Q: What surface of the target does this nanobody cover?

A: The target is a DUF3151 family protein from an Acidimicrobiia bacterium. The binder covers a helical face that mixes charged and nonpolar side chains, along with a loop near the C-terminus. Every structure and outcome here is computed, not measured.

Q: The target sequence is: MEFQPVGFGGSERPRVVLPAPDPGLSGRIGAASTLDELARAVAAHPDSMDAWAALGQWYERSEVTVVNAVAAYACFRVGYHRGLDALRRNGWNGSQSVRWEDAPNRGFLRCVSGLARMADRLGELPEAERCARFLIDLDPDWNQSTGMAEPVG

The starting binder, our first reference, is: QVQLVESGGGLVQAGGSLRLSCAASGFTSRLYVMYWYRQAPGKEREWVAAIFSLSGSTRYADSVKGRFTISRDNAKNTVYLQMNSLKPEDTAVYYCNVVEFIYGAGRTSYWGQGTQVTVSA

Structure prediction before any mutation:
């Protein structure tokens, strides 16, 4: 069953905010520049969405090969599932928003977004679309909440 | 680097129709979502409609379902918002927005300048 939108009546939905990532792990990921360093971060924290997202992005940035695309896909897929587990432990029942403006959610949202991109690259178009729709359902105001884009002057 | 140009806004009587256009260029990914948002005076910007790049699937806010239709013309890289049965509460600046799902970003989005829609009673 694919995810369905929540709040059909247009009501503002409550939000879930994940626990803040371990500052030590965040620093480790930020300092990492090699596959080995990122893999060690994941191995030390296999439940961390931030670690899996960083490793997935490393493969995604690498030479475009089937091996690297599959590896990136797998990393984002694992982070996605770990994130769903974490959301459920923190009161998410499928109906609440999970917003980018809440910084602790960003690792999960990066995994969903990465999974959408890598599913597209691998030709799994229904899954790419499902992940994109899920991301939008999680954060319907995503574009406004990033502060990354302004109306074109 | 995505460029968005809206057009088609104007003044219309309640019950009337209007079609907005958003011409888009500069995409770096084929996986993106195009949106229409609107902002009424004194209110926050709100989502109106979305269309997905791969399937052409559409989504709508409850306040516009059955009255508004989002569509696209891939040959022209243009997204439309057909607005029927317009009401004074639809009065707003309407913005076109694109979100690309690209490498290295959690999300990347681009906005147009907006086009004014005014619905008189």
């Amino acid at each position: 069953m694919e995810f369905q939108p929540v709040g059909f009546g247009g009501s503002e939905r409550p939000r879930v905010v994940l626990p803040a990532p371990d500052p030590g792990l965040s620093g480790r990921i930020g300092a990492a520049s090699t596959l080995d360093e990122l893999a060690r971060a994941v191995a030390a924290h296999p439940d961390s969405m931030d670690a899996w997202a960083a490793l997935g992005q490393w493969y995604e940035r690498s030479e475009v090969t089937v091996v690297n695309a599959v590896a990136a896909y797998a990393c984002f897929r694992v982070g996605y599932h770990r994130g769903l587990d974490a959301l459920r432990r923190n009161g998410w029942n499928g109906s609440q928003s999970v917003r980018w403006e809440d910084a602790p959610n960003r690792g999960f949202l990066r995994c969903v977004s990465g999974l959408a991109r890598m599913a597209d690259r691998l030709g799994e178009l229904p899954e790419a679309e499902r992940c994109a729709r899920f991301l939008i359902d999680l954060d319907p105001d995503w574009n406004q909440s990033t502060g990354m884009a302004e109306p074109v002057g | 680097q995505v460029q968005l140009v809206e057009s088609g806004g104007g003044l219309v009587q309640a019950g009337g129709s209007l079609r907005l256009s958003c011409a888009a260029s500069g995409f770096t990914s084929r996986l993106y979502v195009m949106y229409w948002y609107r902002q009424a005076p004194g209110k926050e910007r709100e989502w109106v409609a979305a269309i997905f790049s791969l399937s052409g699937s559409t989504r709508y806010a409850d306040s516009v379902k059955g009255r508004f239709t989002i569509s696209r013309d891939n040959a022209k890289n243009t997204v439309y918002l057909q607005m029927n049965s317009l009401k004074p509460e639809d009065t707003a600046v309407y913005y076109c927005n694109v979100v690309e799902f690209i490498y290295g970003a959690g999300r990347t989005s681009y906005w147009g300048q907006g086009t004014q829609v005014t619905v008189s009673a």

Numbering runs sequentially along each chain, without an antibody scheme. What does S55G/S109T do?

A: Predicted affinity rises sharply, and this mutant becomes the reference. In CDR2, Gly55 gives up serine's side-chain hydrogen bond to target Glu129 but keeps the backbone one. In CDR3, Thr109 still rests on target Asn143 and adds a hydrogen bond to its backbone. The pose shifts, and framework Tyr37 gains hydrogen bonds to target Asn143 and Gln144. Either mutation could be responsible.

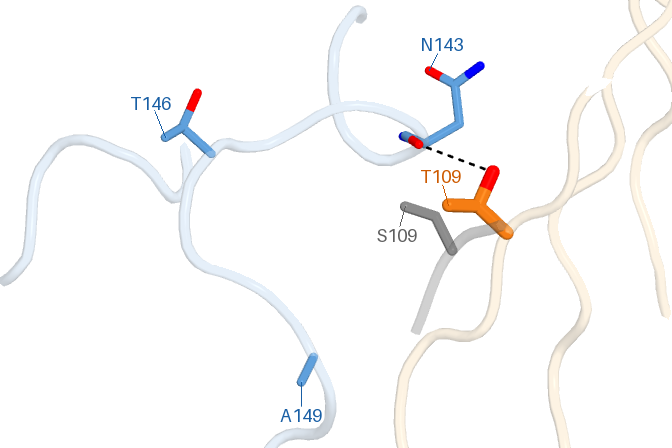
S109T beside target Asn143, Thr146 and Ala149, with the old side chain gray, the new one orange and target residues blue. Dashes in these pictures mark polar contacts in a single prediction; some don't hold up in repeat predictions, and the text doesn't count them.

Q: What about L31R/G104L?

A: It is far less likely to bind, by the model. In the reference, CDR1 Leu31 lies against target Ala116, Asp120 and Ala128, and the backbone of CDR3 Gly104 bonds to target Glu60. The mutant cannot be placed reliably, perhaps because these spots lack room for larger side chains.

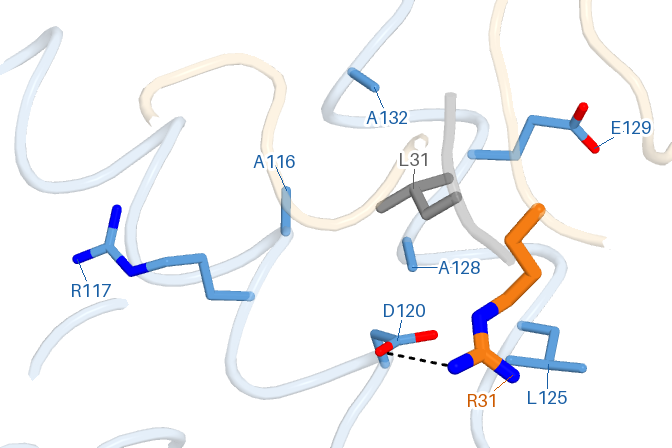
L31R among target Ala116, Asp120 and Ala128.

Q: And R107G/T108A, in CDR3?

A: It ranks about the same, so the reference stays. Arg107 contacts target Trp142 and Met148, whereas glycine only grazes target Ala149. Neither residue at binder position 108 makes a lasting contact. The arginine's interactions appear dispensable.

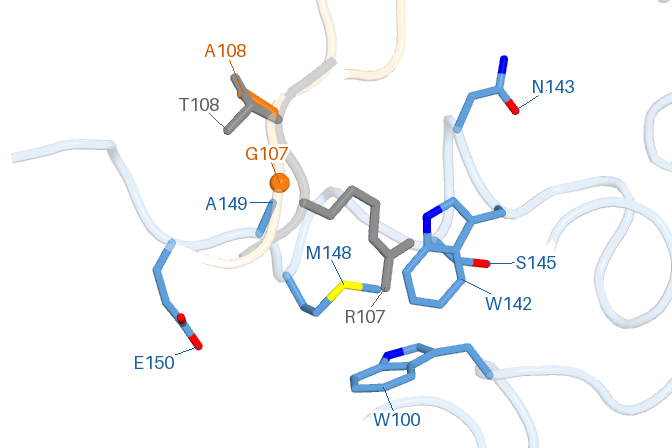
R107G/T108A near target Trp142, Met148 and Ala149.

Q: How does L54I/G55S fare?

A: Predicted affinity falls steeply. Ile54 keeps leucine's contact with target Leu125 and adds target Glu129, to which Ser55 restores a hydrogen bond. Yet the pose shifts, and binder Tyr35 and Tyr37 lose contacts with target Asn143 and Gln144, respectively. Local gains in CDR2 may come at the expense of the fit elsewhere.

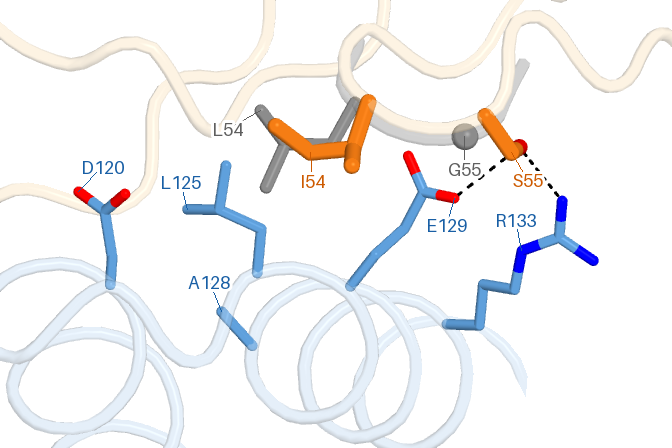
L54I/G55S beside target Leu125 and Glu129.

Q: What happens with L31V/L54D?

A: This is expected to be a much weaker binder, and no dependable pose emerges. Valine shortens the side chain reaching target Ala116 and Ala128. Aspartate puts a charge where leucine meets target Leu125, near the target's acidic Glu129. Both are plausible costs.

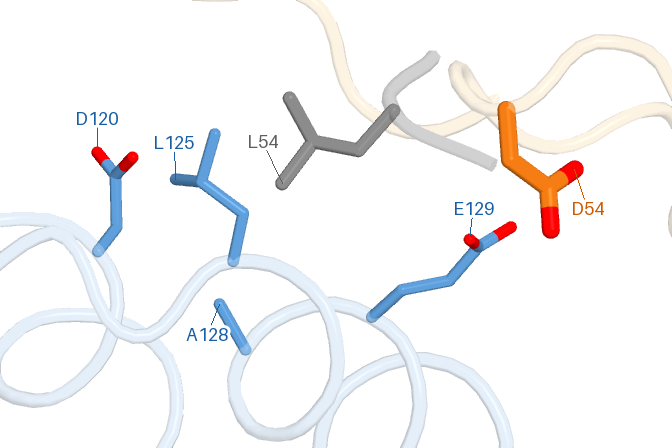
L54D laid onto the reference pose, near target Leu125 and Glu129.

Q: And G56D/N97D?

A: It ranks far lower. The backbone of CDR2 Gly56 hydrogen-bonds to target Glu129, and CDR3 Asn97 to target Asn143, but neither aspartate holds a contact. The pose moves, and binder Tyr37 loses its bonds to the target loop. Aspartate's side chain cannot donate a hydrogen bond as asparagine's can, which may contribute.

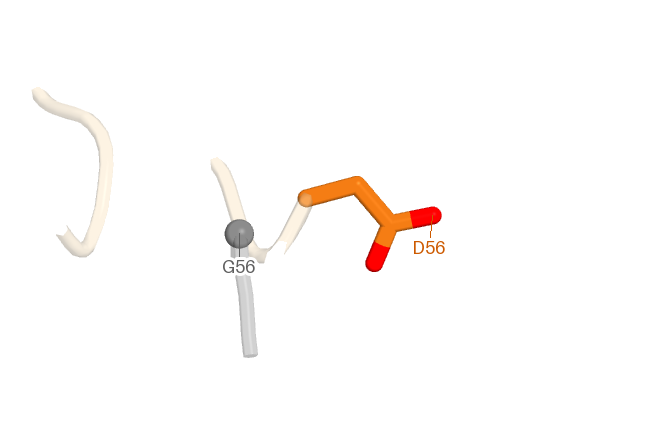
G56D with the old binder laid onto the new pose and no target residue close enough to draw.

Q: What does Y35I/S57R do?

A: Binding becomes much less likely, by the model, which finds no convincing placement. In the reference, Tyr35 touches target Phe8 and Asn143, while Ser57 hydrogen-bonds to target Glu129 and Arg133. Isoleucine may lack the ring's reach, and the new arginine may repel the target's.

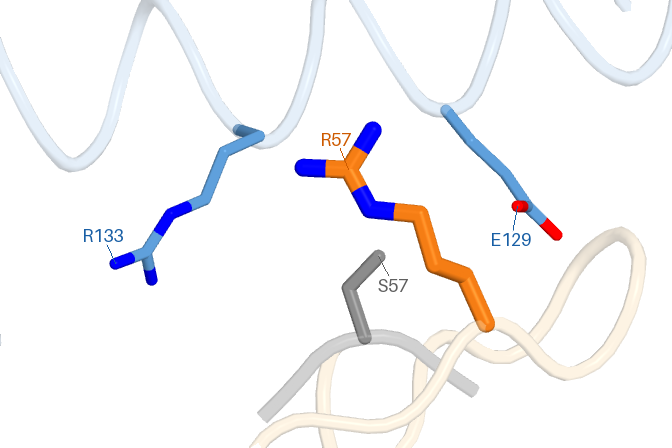
S57R beside target Glu129 and Arg133.

Q: How about L54V/Y103H?

A: Predicted affinity falls a long way. Val54 still meets target Leu125 and adds Glu129. In CDR3, Tyr103 spans target Glu60, Met118 and Arg121, of which histidine retains only Glu60. Binder Arg59 also loses its salt bridge to target Asp137. The smaller ring may cover this patch poorly.

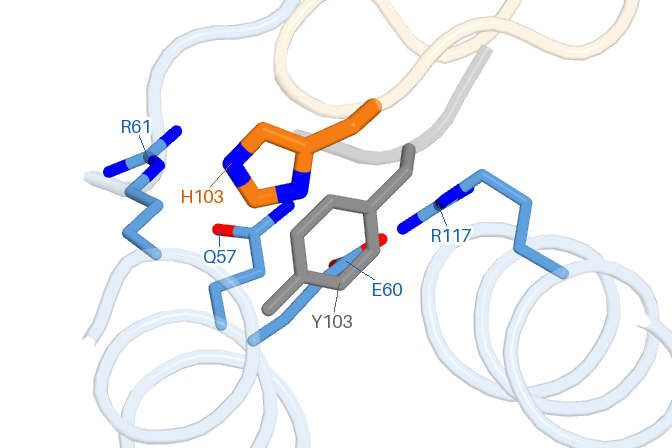
Y103H near target Glu60, Arg61 and Arg117, with the old binder laid onto the new pose.

Q: And V99L/T108A?

A: It ranks higher and becomes the reference. In CDR3, Val99 touches target Asn143, while the longer leucine also reaches target Trp142. Ala108 only brushes target Pro151, where threonine has no steady partner. Nonpolar packing against the tryptophan is the likelier explanation, though the two mutations are not tested apart.

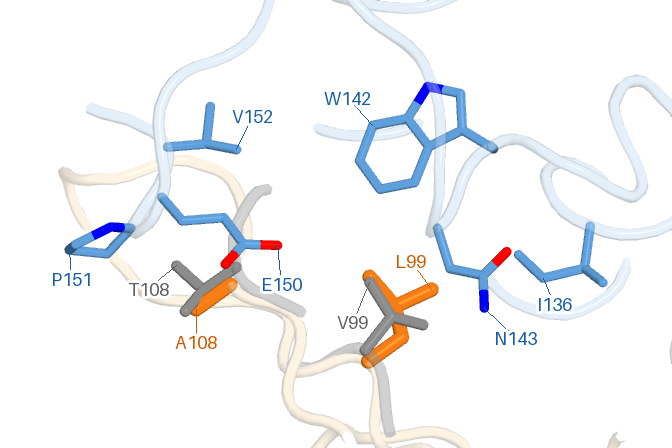
V99L/T108A near target Trp142, Asn143 and Pro151.

Q: What comes of V33Y/L99V?

A: A much weaker binder is expected. CDR1 Val33 lightly touches target Ile136, but Tyr33 hydrogen-bonds to target Asp120 in a different pose, where Val99 has no stable contact. Since the previous reference accommodates Val99, the bulky tyrosine is the stronger suspect.

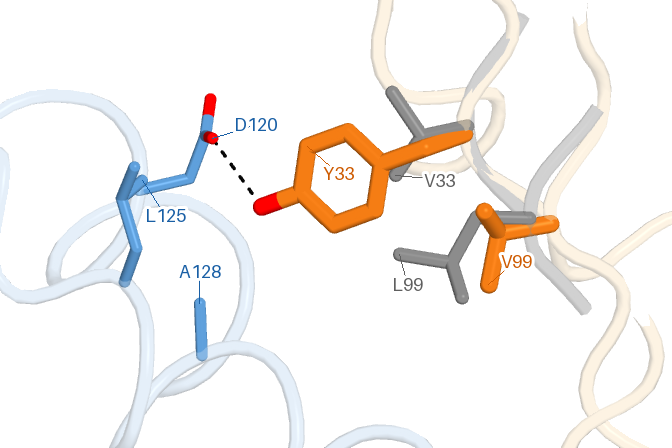
V33Y/L99V with target Asp120, Leu125 and Ala128, the old binder laid onto the new pose.

Q: What about I102T/Y103F?

A: Predicted affinity falls. Ile102 only skims the target, and Thr102 gains a backbone hydrogen bond to target Arg117. Phe103 keeps target Glu60 but trades Met118 and Arg121 for Gln57 and Arg61, while binder Gly104 loses its bond to target Glu60. The tyrosine hydroxyl may help position this stretch of CDR3.

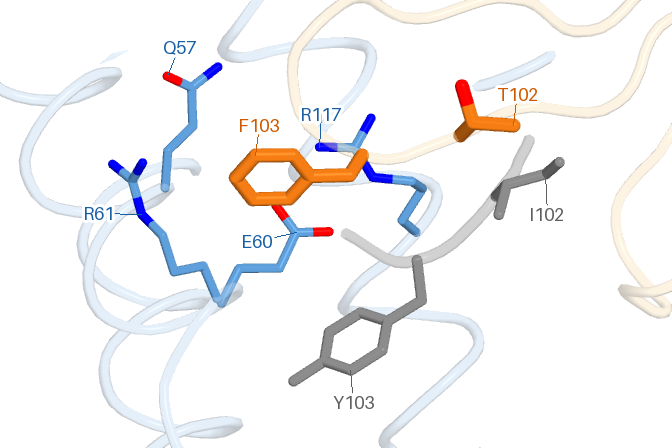
I102T/Y103F near target Gln57, Glu60, Arg61 and Arg117, with the old binder laid onto the new pose.

Q: And R30H/V33E, in CDR1?

A: It ranks far lower, with no trustworthy pose. In the reference, Arg30 forms a salt bridge with target Asp120 and lies against target Leu125. Histidine is shorter and mostly neutral, while Glu33 would bring a charge near the target's nonpolar Ile136. Either could disrupt the fit.

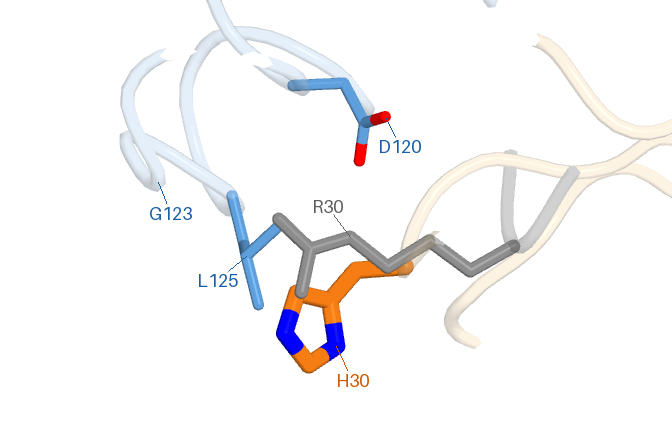
R30H beside target Asp120, Gly123 and Leu125.

Q: How does R30H/I102Y compare?

A: Predicted affinity again falls sharply. His30 hydrogen-bonds to target Asp120 but lacks arginine's salt bridge and packing. Tyr102 gains a backbone bond to target Arg117, while binder Phe101 and Tyr103 lose target Ala116 and Met118, respectively. Both His30 mutants fare badly, suggesting that the arginine matters.

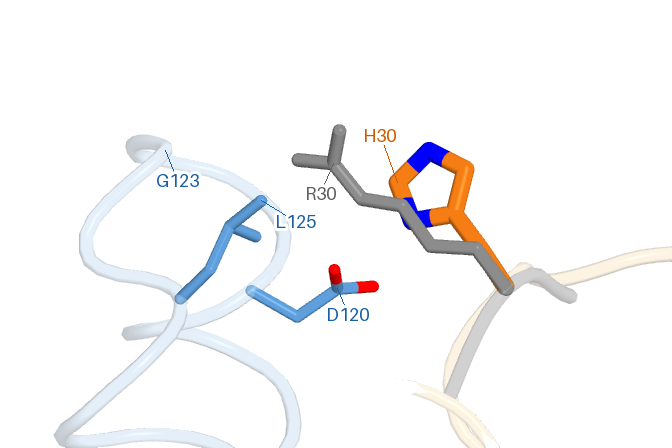
R30H with target Asp120, Gly123 and Leu125.

Q: What does I102V/G106S do?

A: Predicted affinity is essentially unchanged, and the reference stands. Val102, like isoleucine, just grazes target Glu60 and Arg117. Ser106 replaces glycine's glancing contacts with a hydrogen bond to target Glu150. That bond may be worth little more than the bonds to water it displaces.

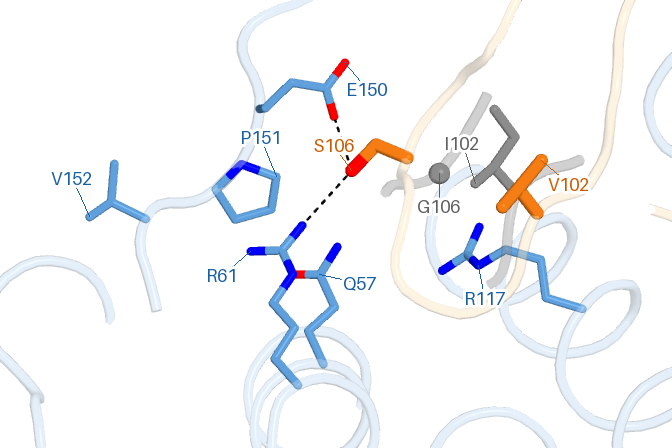
I102V/G106S near target Arg61, Arg117 and Glu150.

Q: And S29F/L31V?

A: The model makes it far less likely to bind and cannot settle on a pose. CDR1 Ser29 hardly reaches target Asp120, so little contact is at stake there, though phenylalanine adds bulk. Val31 recurs in a poor mutant, which points toward losing leucine's packing as a cause.

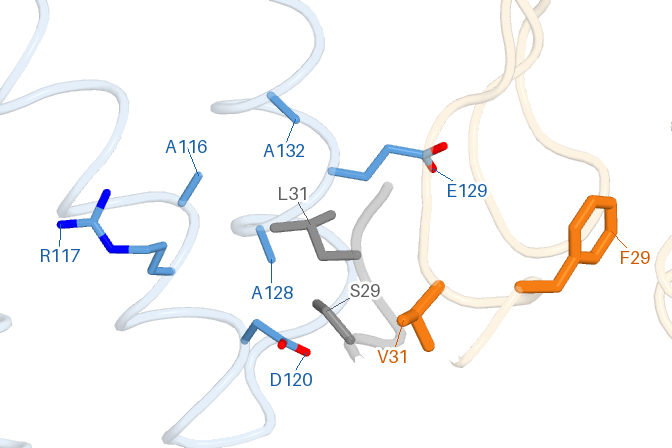
S29F/L31V laid onto the reference pose, near target Ala116, Asp120 and Ala128.

Q: What about L31Y/L54K?

A: It ranks much lower, and its placement is uncertain. Tyrosine may be too large for Leu31's site by target Ala116 and Ala128. Lysine could in principle pair with target Glu129, but it replaces a leucine that already packs against both that residue and target Leu125.

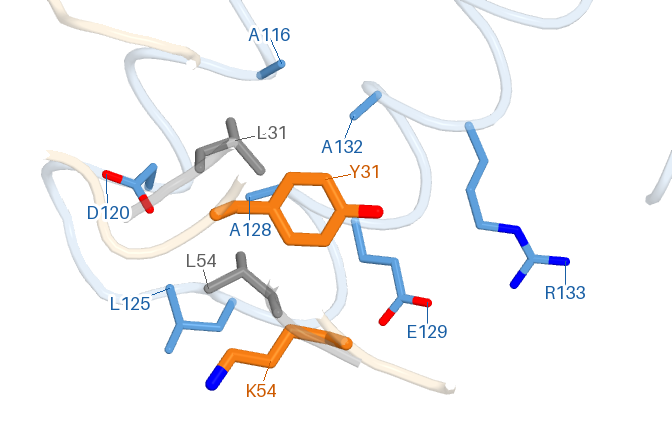
L31Y/L54K among target Ala116, Leu125, Ala128 and Glu129.

Q: How does L31D/S53Y fare?

A: It is expected to be a far weaker binder, and no reliable pose is found. Asp31 would replace leucine's packing with a negative charge beside target Asp120. CDR2 Ser53 only brushes target Glu129, and a tyrosine there may crowd the interface.

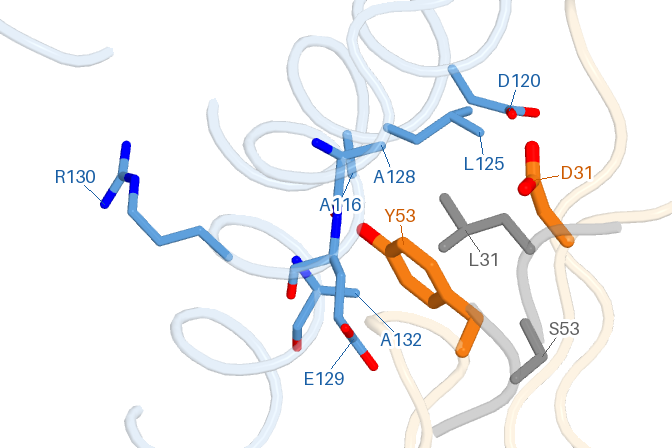
L31D/S53Y laid onto the reference pose, near target Asp120, Ala128 and Glu129.

Q: Which design ranks highest overall?

A: The one carrying S55G/V99L/T108A/S109T. It ranks far above the start, with a confidently predicted interface. Its sequence is: QVQLVESGGGLVQAGGSLRLSCAASGFTSRLYVMYWYRQAPGKEREWVAAIFSLGGSTRYADSVKGRFTISRDNAKNTVYLQMNSLKPEDTAVYYCNVLEFIYGAGRATYWGQGTQVTVSA

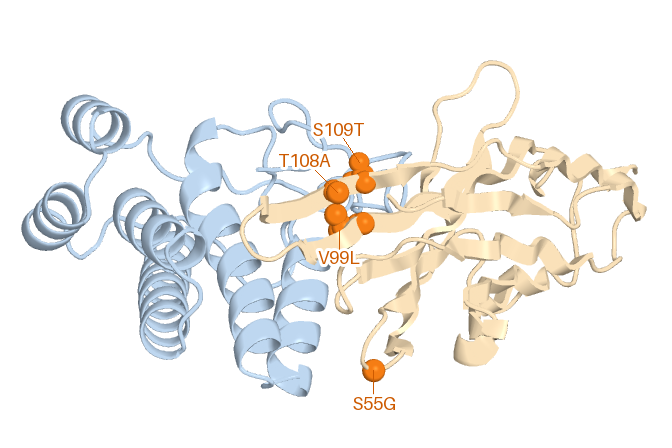
The final complex, with the target pale blue, the binder pale orange and side chains that differ from the start as orange spheres.

Q: What does this target want from a binder?

A: On the helices, the predictions favor a long positive side chain, Arg30, against target Asp120, and leucines at binder positions 31 and 54 over target Ala116, Ala128 and Leu125. Binder Gly55 and Gly56 offer their backbones to target Glu129, while binder Phe52, Phe101 and Tyr103 supply aromatic packing. At the target's Trp142 to Gln144 loop, they favor hydrogen bonds from binder Tyr37 and Asn97, with packing from Tyr35, Leu99 and Thr109.

They disfavor replacing Leu31 or Leu54, adding bulk or charge at binder position 33, and enlarging the small CDR2 residues. Binder positions 106 to 108 appear more tolerant, and an extra hydrogen bond does not assure higher predicted affinity. Because the mutations all come in pairs, these preferences for individual positions remain inferences.